# Minibinder replacements against an uncharacterized Leptolyngbya boryana protein

The target was the uncharacterized 14.6 kDa protein in the sodA1 3' region of Leptolyngbya boryana.

Target sequence: MQTLAQMDILVVDDDPDTRDLLRFMLEDEGAIVTVAPNAKEALSLLERELPKLLVSDVAMPEMDGFELIGRVRELPKGETLPAIALTAYAREEDRQAALRSGFNDYLTKPVDPLELIRLVQQYCLAFPPDA

Starting binder sequence: STVRITVRFEGDDPEQLRQAVEWLLTIARRLGLDVEVRVEGDTVTIEVRGLSPRQATALAAYVRIIARELGLEVRVEVRTD

In silico complex, binder last:
């Protein structure tokens, strides 16, 4: 059953293994997945068209995920774009930092496949398509 | 055509080896893949069969991520059937 059929999702991570894994898992559920290897390319894509959901690594060279989400929240309709942070840090302070920066939720690395799908479904289905 | 992957995890922390095997088995079984596990001291060998090329790419990526996160040595061999 494809629970994410036709949902446009942008995945941003500088690790090619993570990009390959997340793309496969989300596409296996029917999503249309675009990947970006860094925040600069992600912003270029986001400025052209917003996805239904952004999934972004926090720890990226040059522009990190905190700066990326800050820029996204300044885009037209970007203030309400659902966004999930990927973080290696499980401390409460790190979780709160992601939420304060503008992400709606987070996943700890290494990504649990079942938690990924569950969380993505939650945000894609809870935020109906833009009118 | 189907692909098989042979994964060898090595490490001296049995809990990390167990965790790696558990995560790999979870995804392999979700995908309906044929799995065989052998344990020999500090080495665990897992063979997964029946993969499409896309599944093989994803599984290899997952295995490398697991090994890096858990501090395990890993060797991945991929063969077409």
């Amino acid at each position: 059953m494809q629970t994410l059929a036709q949902m446009d999702i942008l995945v941003v991570d500088d690790d090619p293994d993570t990009r390959d894994l997340l793309r496969f898992m989300l596409e296996d559920e029917g999503a249309i997945v675009t990947v970006a290897p860094n925040a600069k390319e992600a912003l270029s894509l986001l400025e052209r068209e917003l996805p239904k959901l952004l999934v972004s690594d926090v720890a990226m060279p040059e522009m990190d995920g905190f700066e990326l989400i800050g820029r996204v929240r300044e885009l037209p309709k970007g203030e309400t774009l659902p966004a999930i942070a990927l973080t290696a840090y499980a401390r409460e302070e790190d979780r709160q930092a992601a939420l304060r920066s503008g992400f709606n939720d987070y996943l700890t690395k290494p990504v649990d496949p079942l938690e990924l799908i569950r969380l993505v479904q939650q945000y894609c289905l809870a935020f109906p398509p833009d009118a | 055509s189907t692909v098989r992957i042979t994964v060898r995890f090595e490490g001296d922390d049995p809990e990390q080896l167990r965790q790696a095997v558990e995560w790999l088995l979870t995804i392999a079984r979700r995908l309906g893949l044929d799995v065989e596990v052998r344990v020999e001291g500090d080495t665990v060998t897992i063979e997964v069969r029946g993969l499409s090329p896309r599944q093989a790419t994803a599984l290899a990526a997952y295995v490398r991520i697991i090994a890096r996160e858990l501090g395990l040595e890993v060797r991945v061999e991929v063969r077409t059937d």

All structures and binding outcomes here were predicted, not measured.

## Helix 2 and the surface around target F24

The first mutant, R54F+I65K+E69M, was a large predicted loss for binding against the parent (the best design so far, here the starting one). In the parent, binder R54 formed a salt bridge with target E27, binder I65 rested against target D17, T18 and L21, and binder E69 lay on target P110. The mutant could not be placed reliably on the target. Losing the salt bridge or putting a charge beside target L21 may have hurt, but neither was tested alone here.

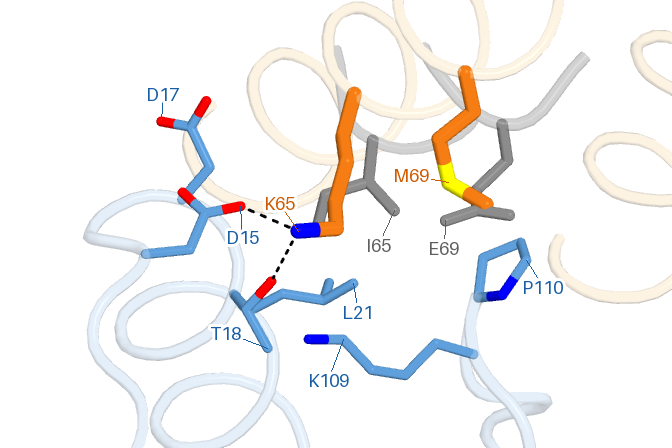
I65K and E69M near target D17, T18, L21 and P110, with old side chains in gray, new ones in orange and target residues in blue. Dashes in these pictures mark polar contacts in a single prediction; a bond that most other predictions lack is treated as absent in the text.

L24I+L59I+I65M was a non-event for predicted binding. Binder positions 24 and 59 had no stable target contact before or after. Binder M65 kept target L21 but exchanged D17 and T18 for P110 and V111, while binder Y62, I66 and E69 gained contacts along the target's K109–V111 loop. This shift toward the loop brought no net benefit, and the parent stayed.

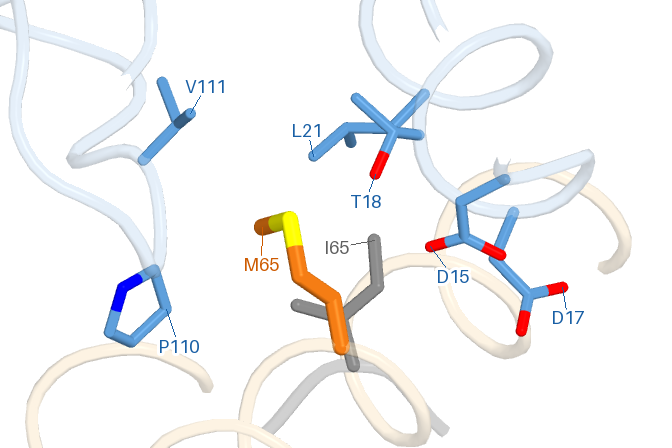
I65M among target D17, T18, L21, P110 and V111.

Weaker binding was computed for R54H. The histidine leaned on target F24 and gave up the salt bridge to target E27. A new contact between binder I27 and target M25 did not compensate, suggesting that position 54 needed the reach and positive charge of arginine.

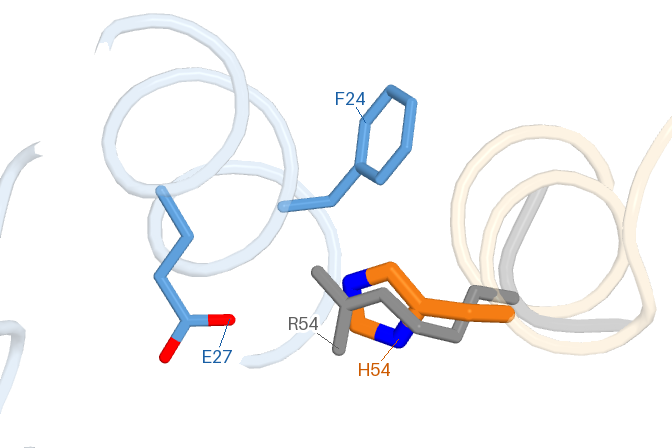
R54H beside target F24 and E27.

## Helix 1, between target M25 and D112

Relative to the parent, L24I+L31F+L59I greatly strengthened the modelled association, and this mutant became the parent. Binder L31 had touched only target F24, whereas F31 also reached M25, plausibly covering more of that hydrophobic patch. The two isoleucines had no lasting target contacts but could have altered the binder's own packing, so the gain could not be assigned to the phenylalanine alone.

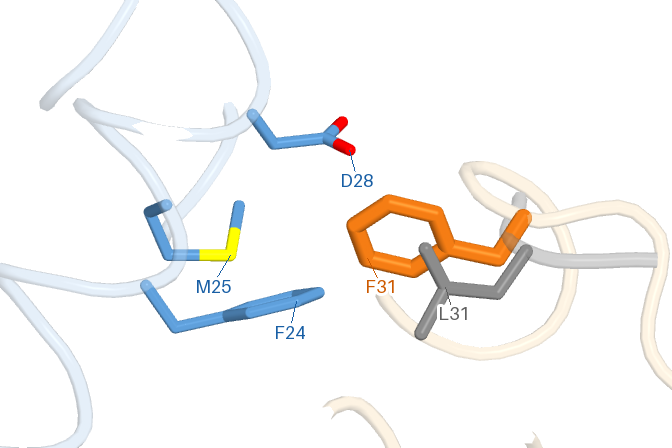
L31F with target F24, M25 and D28.

In silico, the affinity of T26Y+R30K+A58T fell far below the parent's. Binder T26 had grazed target L114, binder R30 had paired with target D28 and E29 while lying against L114, and binder A58 had sat against target F24. No dependable bound structure emerged for the mutant. Lysine may have bridged the two carboxylates less well, or the larger residues at 26 and 58 may have crowded the interface.

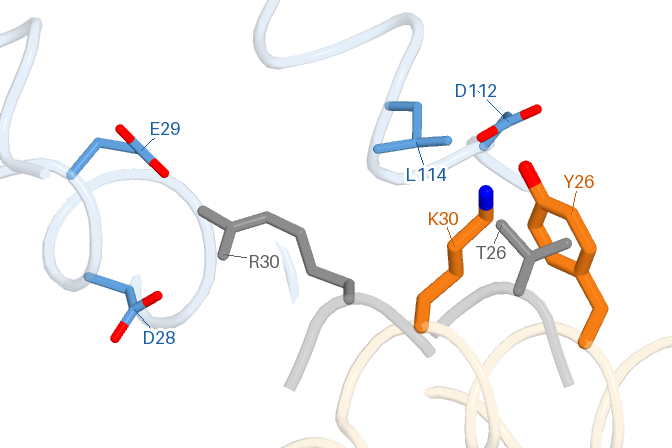
R30K and T26Y near target D28, E29, D112 and L114.

The predicted outcome for T26R+F31L+R79E was a gain over the parent, and all three replacements were carried forward. Binder R26 formed a salt bridge with target D112, where threonine had only brushed target L114. Binder L31 kept target F24 but lost M25, and position 79, on a binder strand, stayed out of contact. The new charge pair was the most visible explanation, though it was not isolated. Phenylalanine at 31 was evidently dispensable in this combination.

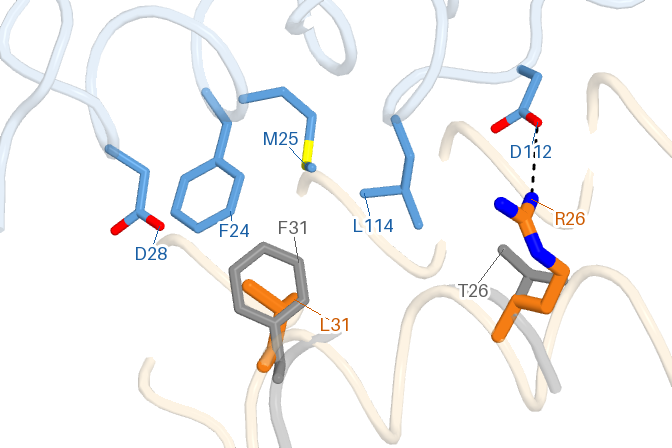
F31L and T26R with target F24, M25, D112 and L114.

I27F made no real difference to predicted binding and was not kept. Binder I27 had touched target M25, and the ring extended this to L21, F24 and P113. Binder R26, I65 and E69 also picked up target L114, P110 and K109, respectively. The contacts did not explain why so much added packing failed to help.

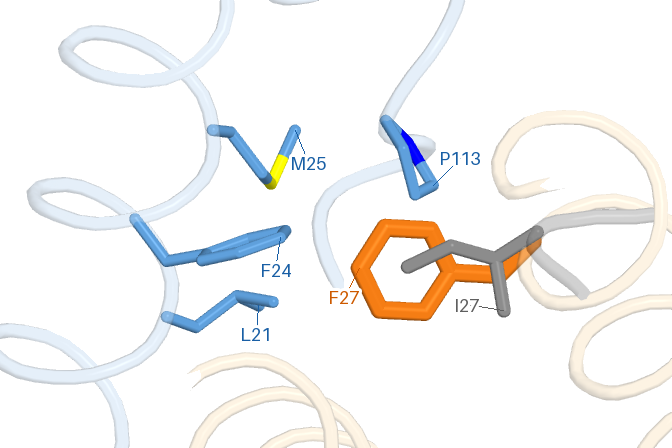
I27F among target L21, F24, M25 and P113.

## The contacts with target D20 and P110

Essentially unaltered binding was computed for T57K+E69H. Binder T57 had rested on target D20, which the lysine only skimmed, and binder H69 lay on target P110 as the glutamate had. Elsewhere, binder R26 lost its salt bridge to target D112, and binder L31 and Y62 lost target F24 and P113, respectively, without an evident net cost.

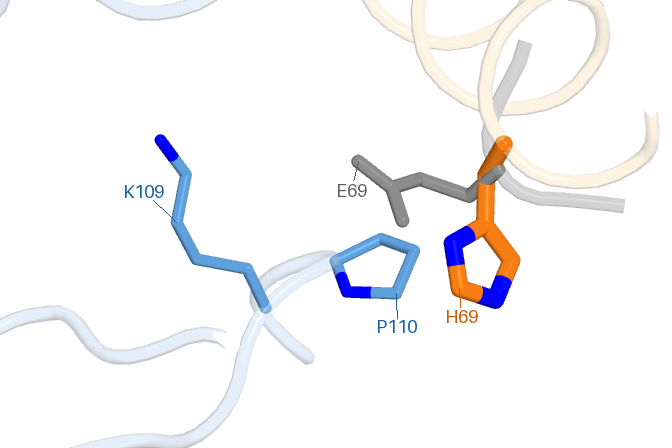
E69H beside target K109 and P110.

W23F+T57K+E69Y did not appreciably alter the modelled association relative to the parent. Each new side chain kept its predecessor's partner: target P110 for binder F23 and Y69, and target D20 for binder K57. Binder R26 gained target L114 and binder I66 gained target P110. Against that, binder R30 lost its salt bridge to target E29, and binder L31 left target F24.

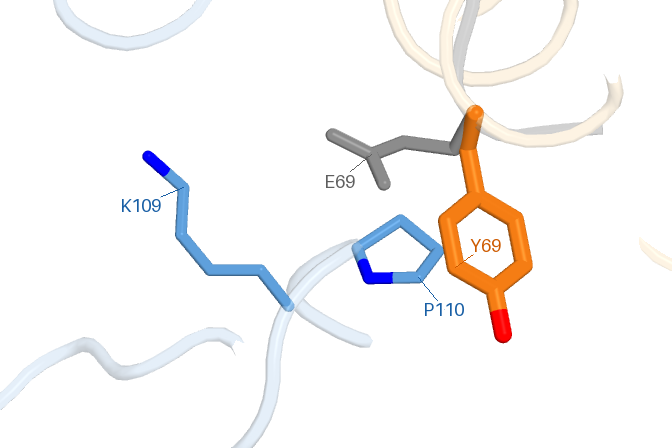
E69Y next to target K109 and P110.

The computed affinity of T57K+I66M+E69Y declined slightly from the parent's. Binder K57 formed a salt bridge with target D20, and binder M66 joined Y69 on target P110, which the parent's I66 had not steadily reached. Both additions looked chemically reasonable, so the contacts left the small loss unexplained.

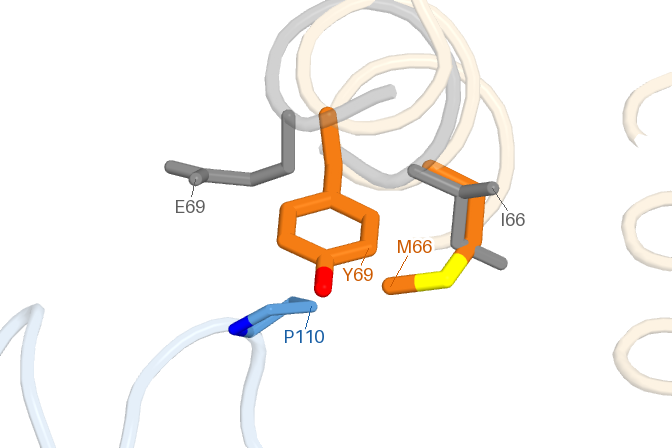
E69Y and I66M around target P110.

For T57K+E69Y, the predicted outcome was a slight gain, and this mutant became the parent. Binder K57 made only glancing contact with target D20, while binder Y69 took over the glutamate's place on target P110. Aromatic rings often stack well on proline, which may have contributed. The two preceding mutants were this same pair plus W23F or I66M, so each of those extra replacements appeared to carry a cost.

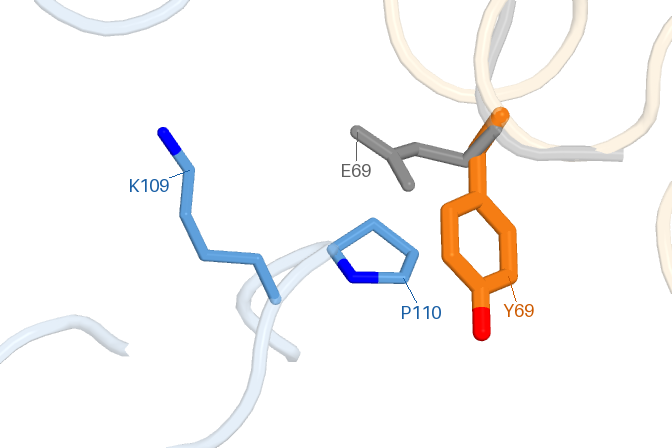
E69Y with target K109 and P110.

## The rim around target F24, and positions outside the interface

L31Y was a loss for predicted binding. Where leucine had met only target F24, tyrosine also reached M25 and D28. Binder K57 gained a salt bridge to target D20, and binder A58 reached target L21. However, binder W23 came off target P110, and binder I65 came off target T18 and L21. Since phenylalanine had been accommodated at 31 in an earlier parent, the hydroxyl, or the ring in this changed background, may have shifted how the binder sat.

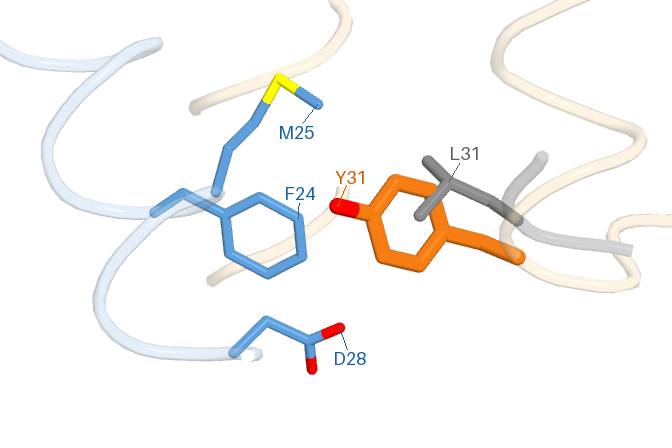
L31Y beside target F24, M25 and D28.

About the same binding as the parent's was computed for Q55E+K57T, which was not kept. Binder E55 lay against target F24 as the glutamine had, and binder T57 restored fuller contact with target D20. Binder R26 gained target L114, while binder I65 lost target T18 and L21. This hinted that the earlier gain owed more to Y69 than to K57, although Q55E clouded the comparison.

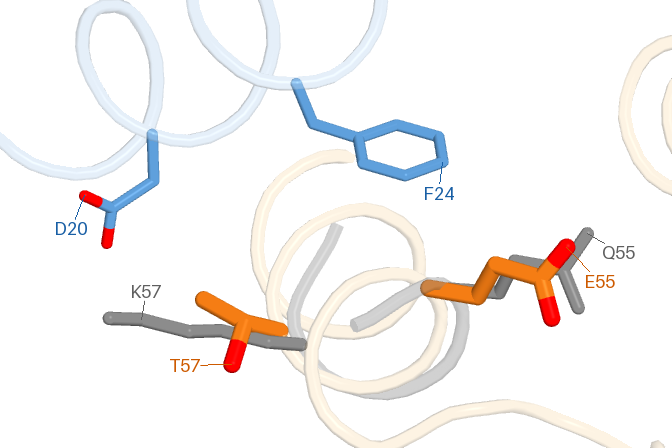
Q55E and K57T with target D20 and F24.

Relative to the parent, L70F left the modelled association essentially unchanged. Neither side chain engaged the target steadily, consistent with the lack of effect. The only contact change was that binder R30 moved from target L114 to I117.

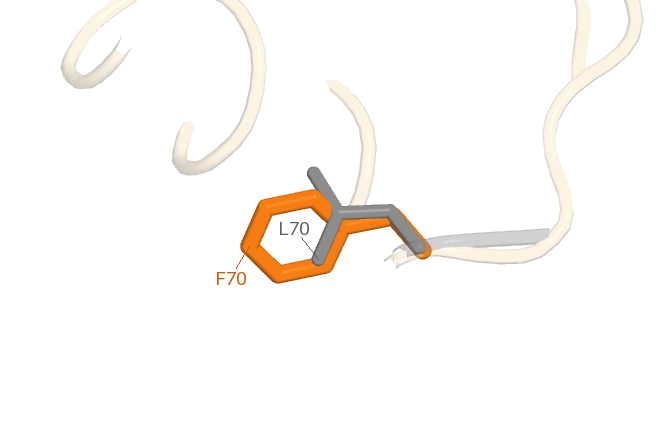
L70F, with no target residue near enough to draw.

In silico, the affinity of R29E improved slightly over the parent's, and the replacement was carried forward. Binder position 29 held no stable target contact as either residue, so contacts did not explain the gain. One possibility is that glutamate stabilized helix 1 by easing repulsion near the binder's R26 and R30.

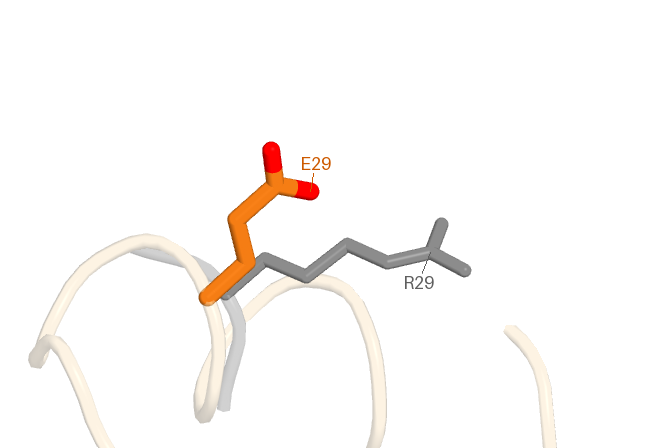
R29E on the binder, with no target residue close enough to show.

The predicted outcome for Q19Y+E29R, set against the parent, was a loss. Neither binder position had a persistent target contact before or after. The loss came even though binder W23 and R26 gained packing against target D112, and binder Y62 gained a hydrogen bond to the backbone of target V111. Undoing R29E probably accounted for part of it, while the share of Q19Y remained unknown.

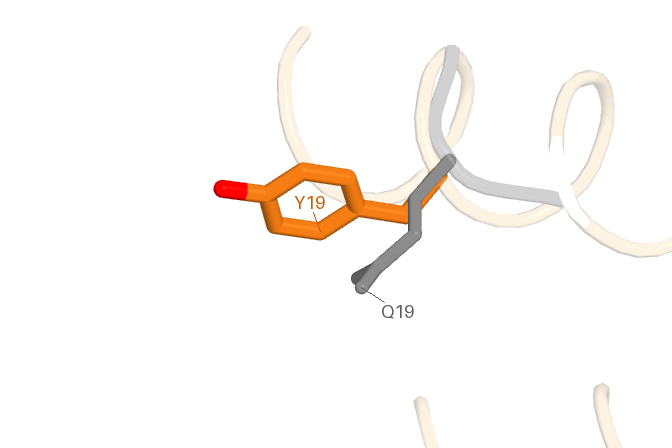
Q19Y, with no target residue in drawing range.

## Aromatic residues along target K109–L114

R30Y+Y62W was a slight gain for predicted binding and became the parent. Binder Y30 replaced the arginine's salt bridge to target E29 with a hydrogen bond, kept target L114 and added M25. Binder W62 retained target L21 and P113 and spread over P110, V111 and D112. Binder I27 also reached target L114. Broader coverage of this largely nonpolar surface was a plausible cause, but the two replacements were not separated.

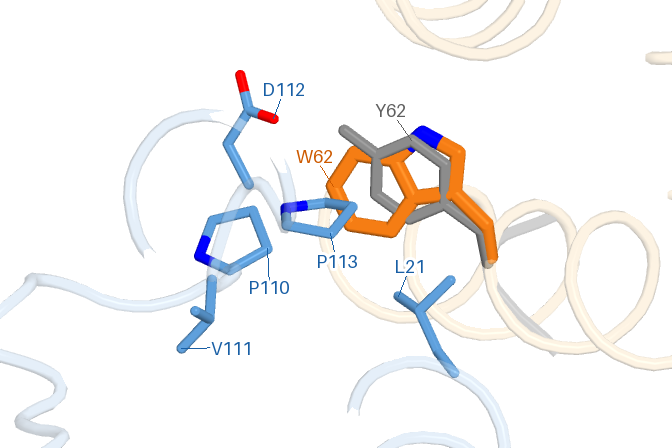
Y62W with target L21, P110, V111, D112 and P113.

Effectively unaltered binding was computed for Y69F, and the parent was retained. Both rings lay against target K109 and P110, suggesting that the hydroxyl mattered little. Binder K57 gained a salt bridge to target D20 and binder I65 regained target L21, with no net benefit.

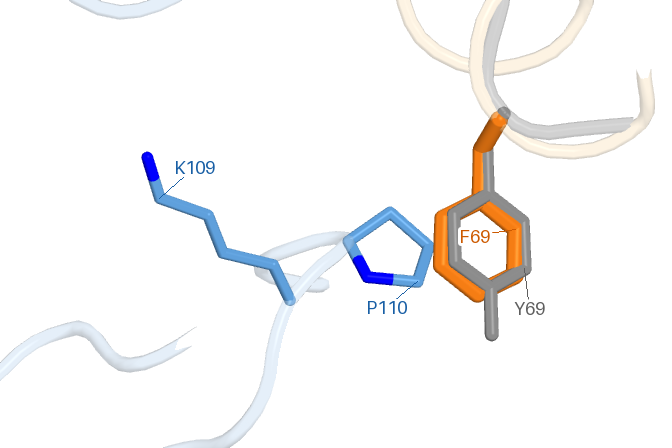
Y69F beside target K109 and P110.

## The whole interface

The best design overall was the R30Y+Y62W mutant, which differed from the start by L24I+T26R+R29E+R30Y+T57K+L59I+Y62W+E69Y+R79E. It was predicted to bind far better than the starting design, with a confidently modelled interface.

Final binder sequence: STVRITVRFEGDDPEQLRQAVEWILRIAEYLGLDVEVRVEGDTVTIEVRGLSPRQAKAIAAWVRIIARYLGLEVRVEVETD

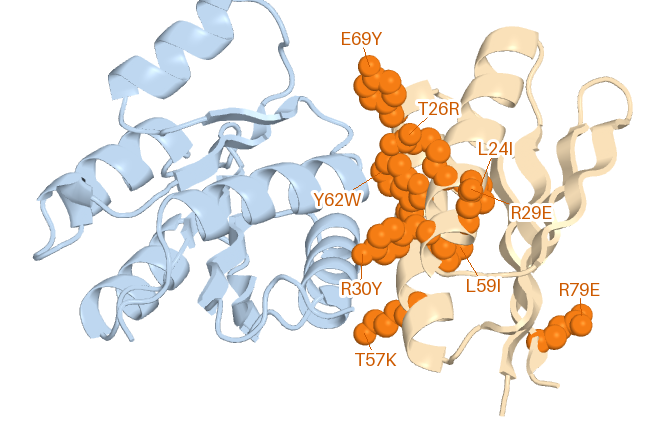
The final complex, with the target in pale blue, the binder in pale orange and side chains that differ from the start as orange spheres.

The predictions favored two binder helices presenting a hydrophobic center edged with arginines. On helix 1, binder I27 and Y30 covered target M25 and L114, with Y30 also hydrogen bonding to target E29. Binder L31, Q55 and the small A58 met target F24. Aromatic residues at binder positions 23, 62 and 69 gathered around target P110, with tryptophan at the first two and either tyrosine or phenylalanine at the last. Nonpolar binder A61 and I65 lay against target D17.

At the acidic edges, binder R26 paired with target D112, binder R54 with target E27, binder R64 with target D17, and binder R68 with target D15 and D17. Of these, only R54 was tested by a single replacement, and R64 and R68 were never varied. A salt bridge from binder position 57 to target D20 showed no clear value.

The predictions argued against histidine at binder position 54 and tyrosine at 31, and more mildly against phenylalanine at 23, methionine at 66 and arginine at 29. R54F+I65K+E69M and T26Y+R30K+A58T were strongly disfavored as combinations. Added contacts alone were a poor guide: the favored design extended its aromatic coverage while keeping arginines paired with the target's acidic edges.